# Shaping a nanobody to a WYL domain-containing protein

How does a binder grip a surface that is greasy in one place and charged right beside it? This site, on a WYL domain-containing protein from an Acidobacteriota bacterium, sets nonpolar side chains among acidic and basic ones, with open backbone along its loops. A partner must cover the nonpolar part without leaving polar groups buried and unpaired.

The target sequence, possibly one domain of the protein: MVDAMELQSACDASLRFAIENKRLVCFLYNSKWRVAEPHDYGVKHGASRLLVYQVRGESSGIVRGWKLLDTAKIDQLAVLEATFRGTRGRPDQHHIHWDELFARVR

The starting nanobody: EVQLLESGGGLVQAGDSLRLSCAASGRTSSINTIGWFRQAPGKEREFVAAISWRGGTTYYADSVKGRFTISRDNAKNTVYLQMNSLKPEDTAIYYCAALLVRFGDLETDAGFYAYWGQGTQVTVSS

Predicted structure:
């Protein structure tokens, strides 16, 4: 578990809590504020990553949609009181294989 | 990362005035907007007023327009809610809260505020 602990995000507890309780999160990523649904959190390609569906905020491209984020680049993460309904569409719609999955929204 | 502390609540009579304070500390550069919400027993929290951290733009719920004034003191990282012509229906716990990112009318939606104070009781007797 040393490797798993070394790969956990600095915001590990907040991400697990938000996913488990279907809470929106807001955060800075690439100097842009975002509000998103946190769906999957884990290790992919040797780094801690977070799959979100962005609902509001800034983006270099389309604002609303799936984003796969490097958790090391997430800054000022806050868990909001606002909630979301859970997974979007069918369970297989994410199409992402995780090397290790820490949390996934239901 | 942001702590908010309300003060100034109390028991007053209808028609009186009261000033609430919200002192912000911690990572205050992250704050976009400070809002005041209130919650009466058995009711949902409702928006009262908000002020942008920069620029000083103010927003008010219709129920308090003309009676309440929100302001800020940047040197003290403090936001004030001056409440005049108080009515019994203003009785509630008043909370200040911090919004980190603003788009659309989010300033009125409690669900998007990231940090909350503990609340201060305002009681207006008839």
């Amino acid at each position: 578990m040393v490797d798993a602990m070394e790969l956990q995000s600095a915001c590990d507890a907040s991400l697990r809590f938000a996913i488990e309780n279907k809470r929106l999160v807001c955060f800075l990523y690439n100097s842009k504020w975002r509000v998103a649904e946190p769906h999957d959190y884990g290790v992919k390609h040797g780094a801690s990553r977070l799959l979100v569906y962005q609902v509001r905020g800034e983006s270099s491209g389309i604002v609303r949609g799936w984003k796969l984020l490097d958790t090391a680049k997430i800054d000022q993460l806050a868990v909001l009181e606002a909630t979301f309904r859970g997974t979007r569409g069918r369970p297989d719609q994410h199409h992402i294989h995780w090397d290790e999955l820490f949390a996934r929204v239901r | 990362e942001v702590q908010l502390l309300e003060s100034g609540g109390g028991l007053v009579q209808a028609g009186d005035s009261l000033r609430l304070s919200c002192a912000a500390s911690g990572r205050t550069s992250s704050i976009n907007t400070i809002g005041w919400f209130r919650q009466a027993p058995g009711k949902e929290r409702e928006f009262v007023a908000a002020i942008s951290w920069r620029g000083g733009t103010t927003y008010y719920a219709d129920s308090v327009k003309g009676r309440f004034t929100i302001s800020r003191d940047n040197a003290k990282n403090t936001v004030y809610l001056q409440m005049n012509s108080l009515k019994p229906e203003d009785t509630a716990i008043y909370y200040c809260a911090a919004l980190l990112v603003r788009f659309g009318d989010l300033e009125t939606d409690a669900g998007f505020y990231a940090y909350w104070g503990q609340g201060t009781q305002v009681t207006v007797s008839s």

Numbering is sequential along each chain and follows no antibody scheme. Nothing here was measured: the structures are predictions, and every statement about binding is inferred from them.

At the start, the binder's CDR3 lays Leu100, Val101 and Phe103 on a strand surface formed by target Cys26, Trp33, Val35, Arg56 and Gly57. Binder Gly111 and Phe112 meet the target loop around Glu81 and Ala82, CDR1 reaches target Asp75 and Gln76, and framework Arg45 forms a salt bridge with target Glu81. Each mutant is made from the best design so far, called the reference, and compared with it. All replacements are in the binder.

## 1. What does V101F + G111R do?

The predicted effect is positive, and this mutant becomes the reference. In CDR3, Phe101 rests on target Trp33 as valine did, but offers a broader, aromatic face. Arg111 keeps glycine's backbone hydrogen bonds to target Glu81 and Ala82 and adds packing against both, while binder Leu100 loses target Cys26. Either enlarged side chain could account for the gain.

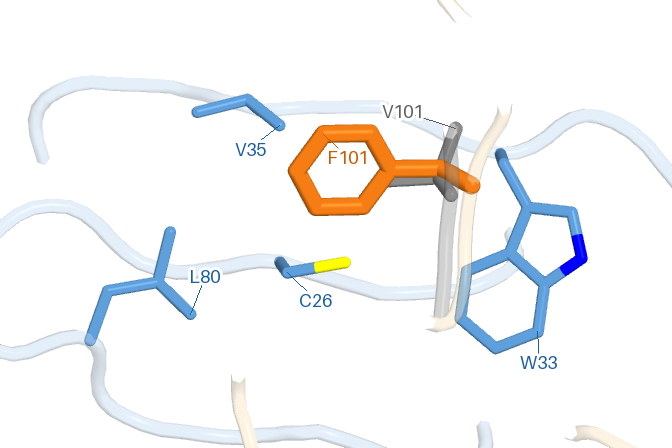
V101F near target Cys26, Trp33, Val35 and Leu80, with the old side chain gray, the new one orange and target residues blue. Only one of the repeated predictions is pictured each time, with dashes for its possible hydrogen bonds; the text follows the consensus of the predictions, so the two can differ.

## 2. How does S30G + F101Y fare?

The pair is expected to hurt and is set aside. Ser30, in CDR1, touches target Trp33 and hydrogen-bonds to target Gln76, whereas glycine hardly reaches either. Tyr101 stays on Trp33. The cost may come from the lost hydrogen bond or from bringing a hydroxyl to a nonpolar patch.

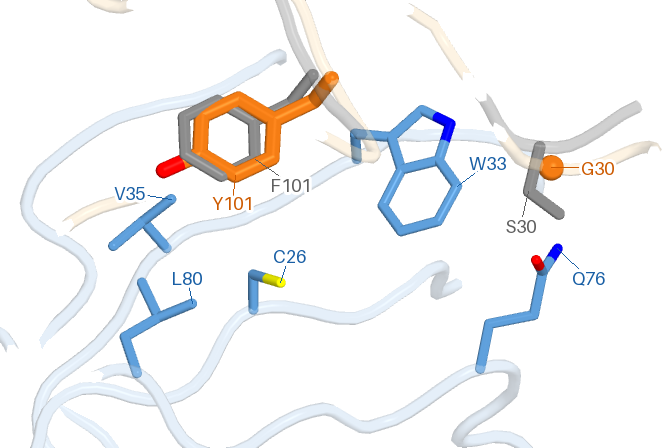
S30G + F101Y with target Cys26, Trp33, Val35, Gln76 and Leu80.

## 3. What happens with R27Y?

The predicted effect is neutral, so the reference stands. Arg27, in CDR1, forms a salt bridge with target Asp75 and lies against target Gln76. Tyrosine keeps only the packing. The charge pair therefore seems dispensable, perhaps because water competes for it.

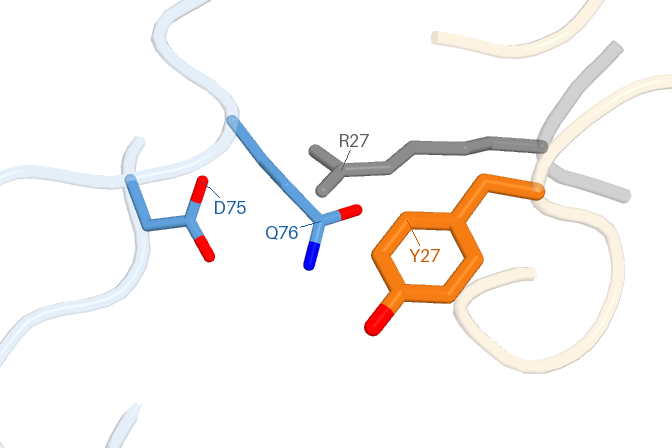
R27Y beside target Asp75 and Gln76.

## 4. And with R111K?

Little change is expected, and Arg111 stays. Lysine makes the same backbone hydrogen bonds and the same packing with target Glu81 and Ala82. Both side chains are long and positive, a plausible match for an acidic neighbor, and arginine's particular head group appears unnecessary.

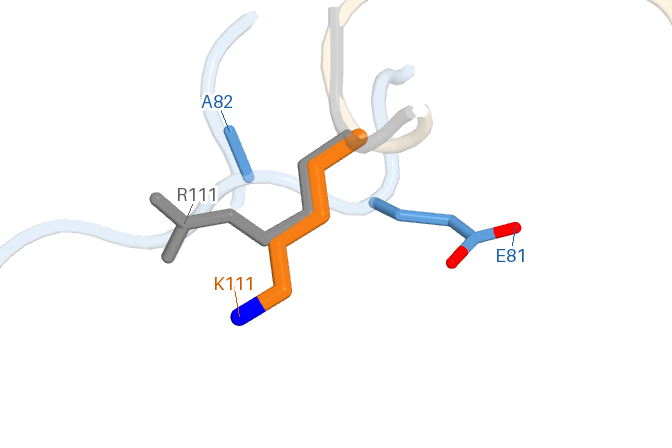
R111K against target Glu81 and Ala82.

## 5. What comes of R27T + L100Y?

The predicted effect is strongly negative, and neither replacement is kept. Thr27 loses the salt bridge to target Asp75 and only grazes target Gln76. Tyr100, in CDR3, retains leucine's contact with target Trp33 and adds target Cys26. Since R27Y gave up the salt bridge harmlessly, the lost Gln76 packing or the bulk at position 100 is the likelier cause.

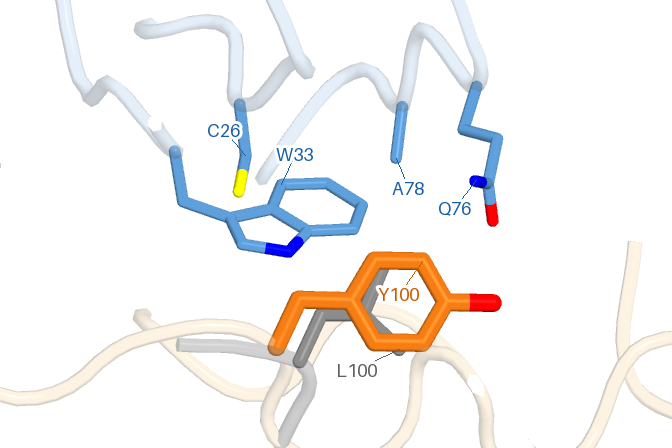
L100Y among target Cys26, Trp33, Gln76 and Ala78.

## 6. Where does F101S lead?

It is expected to hurt badly, so Phe101 remains. Phenylalanine covers target Trp33, while with serine the nanobody cannot be placed reliably at all. This single replacement suggests that a small polar group cannot supply the nonpolar surface needed here.

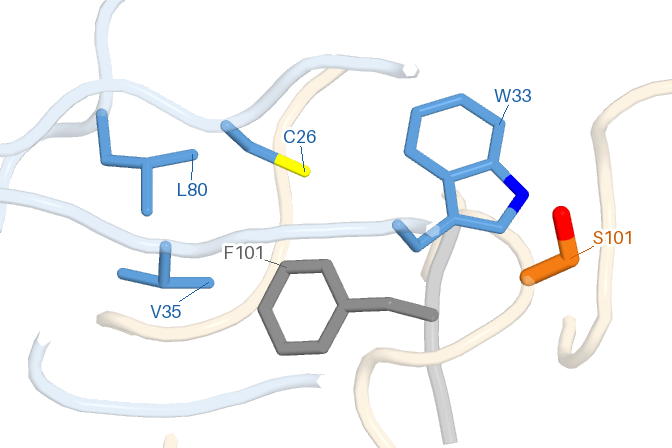
F101S laid onto the reference pose, near target Cys26, Trp33, Val35 and Leu80.

## 7. What about F101P + F112L?

The predicted effect is sharply negative, and the mutant is dropped. Pro101 touches target Cys26 and Val35 as well as Trp33, but proline also constrains the backbone and has no aromatic face. Phe112 packs against target Leu24, Arg56 and Ala82, whereas leucine merely brushes target Arg56, Leu80 and Ala82. Two rings disappear together, so their costs cannot be separated.

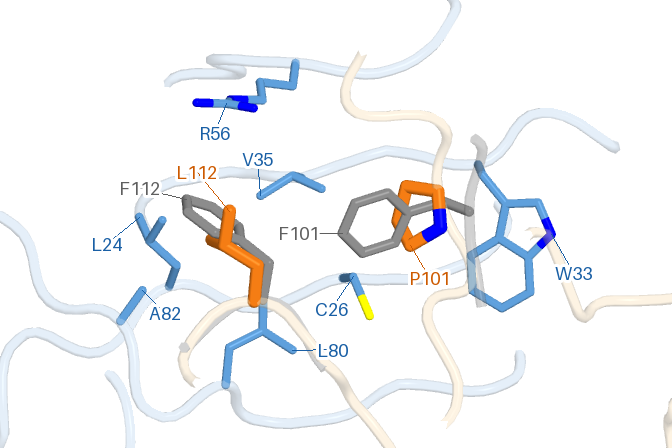
F101P + F112L with target Leu24, Cys26, Trp33, Val35, Arg56, Leu80 and Ala82.

## 8. How does S30I + F112P turn out?

This combination is expected to hurt severely and goes no further. No trustworthy pose emerges, so the new contacts are unknown. Isoleucine lacks the hydroxyl that Ser30 offers target Gln76, and proline removes the ring lying on target Leu24, Arg56 and Ala82. Either could unsettle the interface.

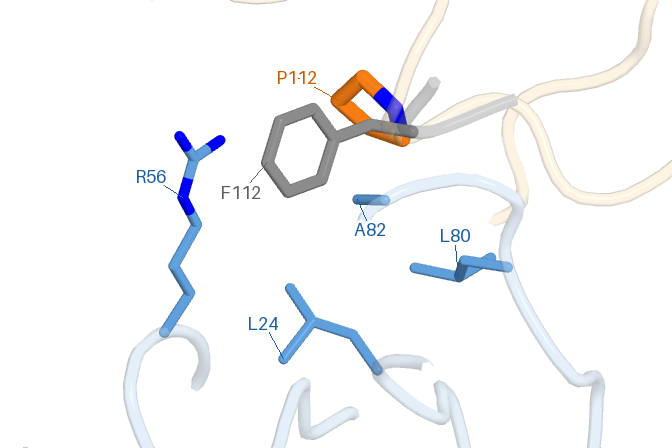
F112P laid onto the reference pose, near target Leu24, Arg56, Leu80 and Ala82.

## 9. What does F112Y bring?

It is expected to help, and the reference now carries Tyr112. The ring stays against target Leu24 and Ala82 but leaves Arg56, and binder Phe103 gains contact with target Trp33. No new hydrogen bond explains the improvement. Perhaps the hydroxyl suits a partly exposed edge, or CDR3 settles differently.

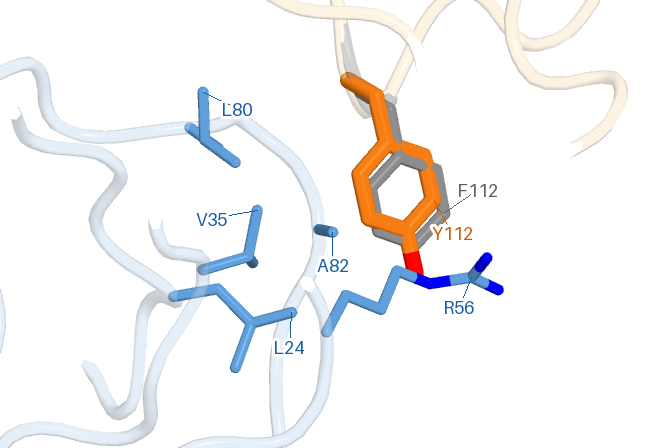
F112Y among target Leu24, Val35, Arg56, Leu80 and Ala82.

## 10. What follows from S30R + L106W?

The predicted effect is heavily negative, leaving the reference as it is. Arg30 trades the hydrogen bond to target Gln76 for packing on target Leu28 and Trp33. In CDR3, Trp106 keeps leucine's contact with target Arg56 and adds Val35.

Nearby, binder Phe101 and Phe103 both lose target Trp33. Phe101 also shifts from target Cys26 to Gly57, while binder Leu100 picks up Cys26. The added bulk may be displacing rings that were already well seated.

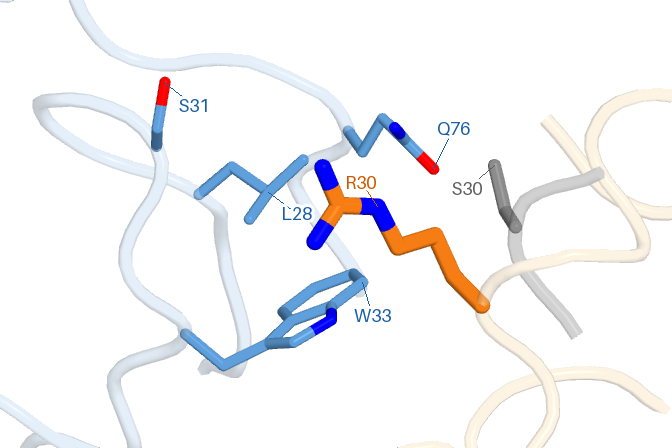
S30R near target Leu28, Ser31, Trp33 and Gln76.

## 11. What is the effect of F103S + Y113E?

A large negative effect is predicted, and both replacements are discarded. The mutant has no dependable pose. In the reference, Phe103 spans target Trp33, Val35, Arg56 and Gly57, while Tyr113, also in CDR3, makes no consistent contact. Losing the Phe103 ring is the natural suspect, although the new negative charge could also disturb the loop.

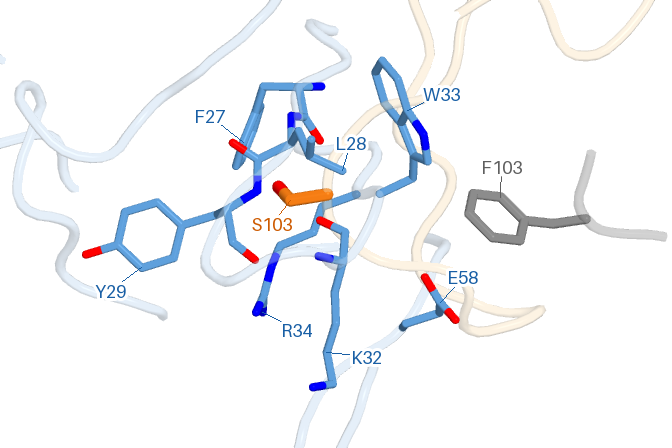
F103S laid onto the reference pose, with target residues including Tyr29, Trp33, Arg34 and Glu58.

## 12. How does L100I + F101P compare?

It is expected to hurt considerably and is not carried forward. Ile100 touches target Trp33 as leucine does. Pro101 keeps target Cys26 and Val35 but loses Trp33, which binder Phe103 loses too. Target Arg56 exchanges packing with binder Leu106 for a salt bridge with binder Glu107. That new charge pair apparently cannot make up for the reduced cover on the tryptophan.

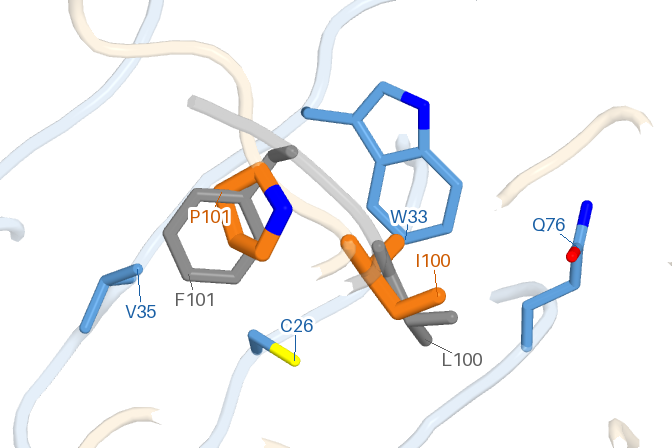
L100I + F101P with target Cys26, Trp33, Val35 and Gln76.

## 13. What does L106T + Y115R change?

The predicted effect is positive, and both replacements enter the reference. Thr106 gives up leucine's packing on target Arg56 and has no stable target contact. At the end of CDR3, Tyr115 only skims target Leu77 and Ala78, but arginine, a long hydrogen-bond donor, bonds to the Leu77 backbone.

Binder Phe101 also leaves target Cys26 and reaches Gly57 and Glu58, while binder Phe103 loses target Trp33 and Gly57. The gain could reflect the new bond, the repacking, or both.

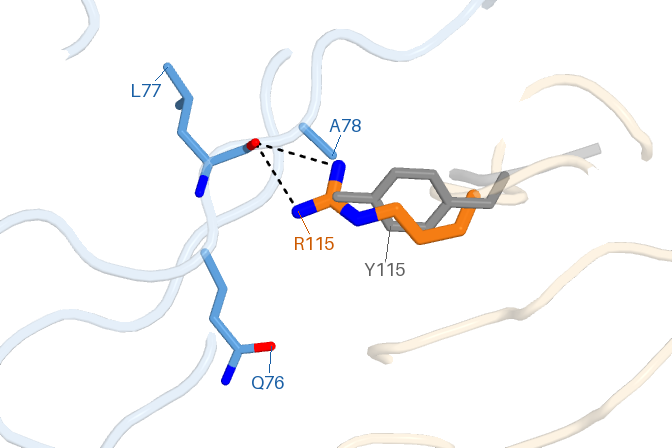
Y115R beside target Gln76, Leu77 and Ala78.

## 14. What do we get from T33I + T108G?

The prediction is essentially unchanged, and both threonines are retained. Binder positions 33, in CDR1, and 108, in CDR3, make no lasting target contact before or after, which probably explains the tolerance.

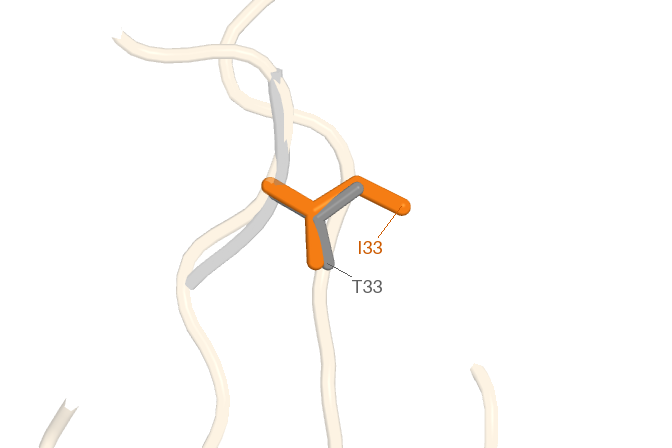
T33I, with no target residue close enough to draw.

## 15. How does F101H behave?

It is expected to hurt greatly, and phenylalanine keeps its place. Phe101 now stretches across target Trp33, Val35, Arg56, Gly57 and Glu58, of which histidine keeps only Trp33. Binder Phe103 gains target Cys26, Trp33 and Arg34 without rescuing the prediction. Aromaticity alone seems insufficient when the ring is smaller and more polar.

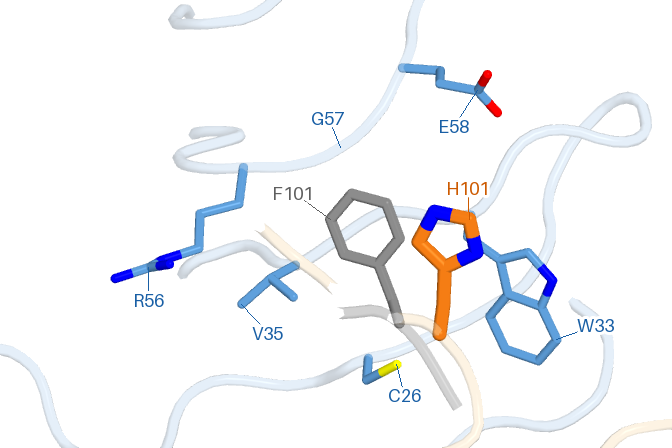
F101H with target Cys26, Trp33, Val35, Arg56, Gly57 and Glu58.

## 16. What results from R27K + Y112I?

The predicted effect is markedly negative, so the pair is left behind. Lys27 preserves the salt bridge to target Asp75 and the packing on Gln76. Where Tyr112 rests on target Ala82, isoleucine scarcely meets Leu80 and Ala82, and binder Phe101 loses target Glu58. Suspicion falls on position 112, though no single replacement confirms it.

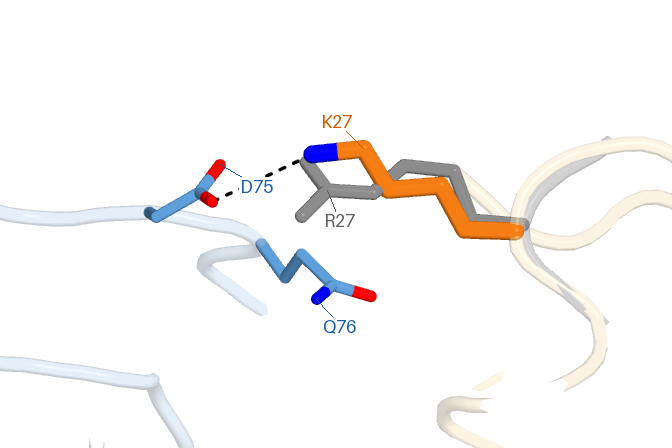
R27K beside target Asp75 and Gln76.

## 17. What does Y113F do?

It is expected neither to help nor to hurt, and Tyr113 stays. Either ring makes only glancing contact with target Leu80, so the hydroxyl seems to contribute little.

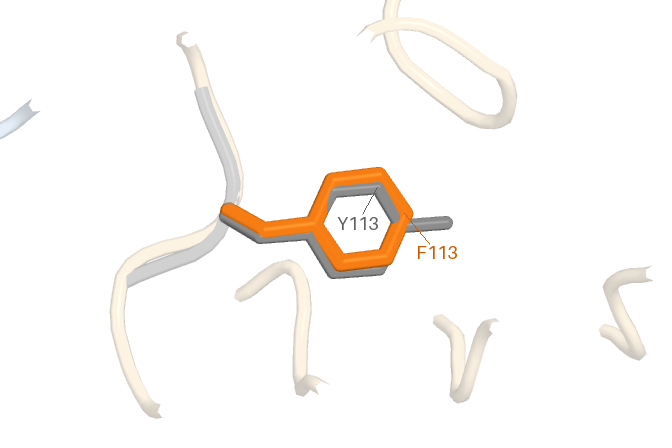
Y113F, with no target residue close enough to draw.

## What does this target want?

The best design is mutant 13, carrying V101F + L106T + G111R + F112Y + Y115R. It is predicted to bind far better than the starting nanobody, and its interface is modelled with confidence.

Its sequence: EVQLLESGGGLVQAGDSLRLSCAASGRTSSINTIGWFRQAPGKEREFVAAISWRGGTTYYADSVKGRFTISRDNAKNTVYLQMNSLKPEDTAIYYCAALLFRFGDTETDARYYARWGQGTQVTVSS

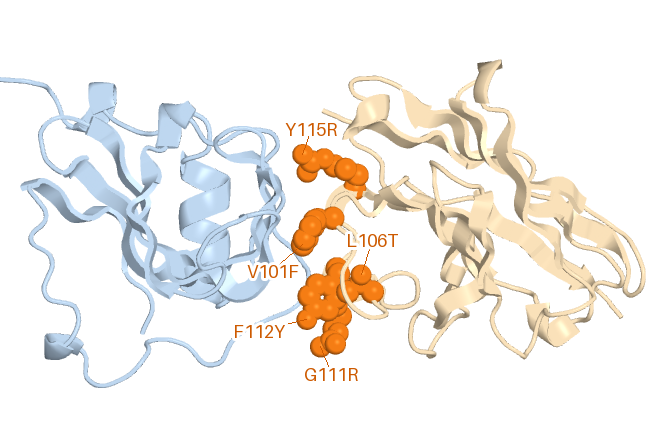
The whole final complex, with the target pale blue, the binder pale orange and side chains that differ from the start as orange spheres.

The predictions favor a large nonpolar ring at binder position 101, covering target Trp33 and Val35, flanked by Leu100 on Trp33 and Phe103 on target Arg56. They also favor a ring at binder position 112 against target Ala82, with tyrosine ahead of phenylalanine.

Around this core, they favor arginine or lysine at binder position 111, whose backbone pairs with target Glu81 and Ala82, and Arg115 reaching the backbone of target Leu77, together with the small Thr106. Binder Ser30 keeps its hydrogen bond to target Gln76, and binder position 27 accepts arginine or tyrosine against that same residue. The salt bridge from binder Arg45 to target Glu81 persists but goes untested.

The clearest things to avoid are serine and histidine at binder position 101. Proline there, nonaromatic residues at 112, and any replacement of Ser30, Leu100 or Phe103 also appear only in mutants predicted to be worse, but always with a second change, so those warnings are less certain.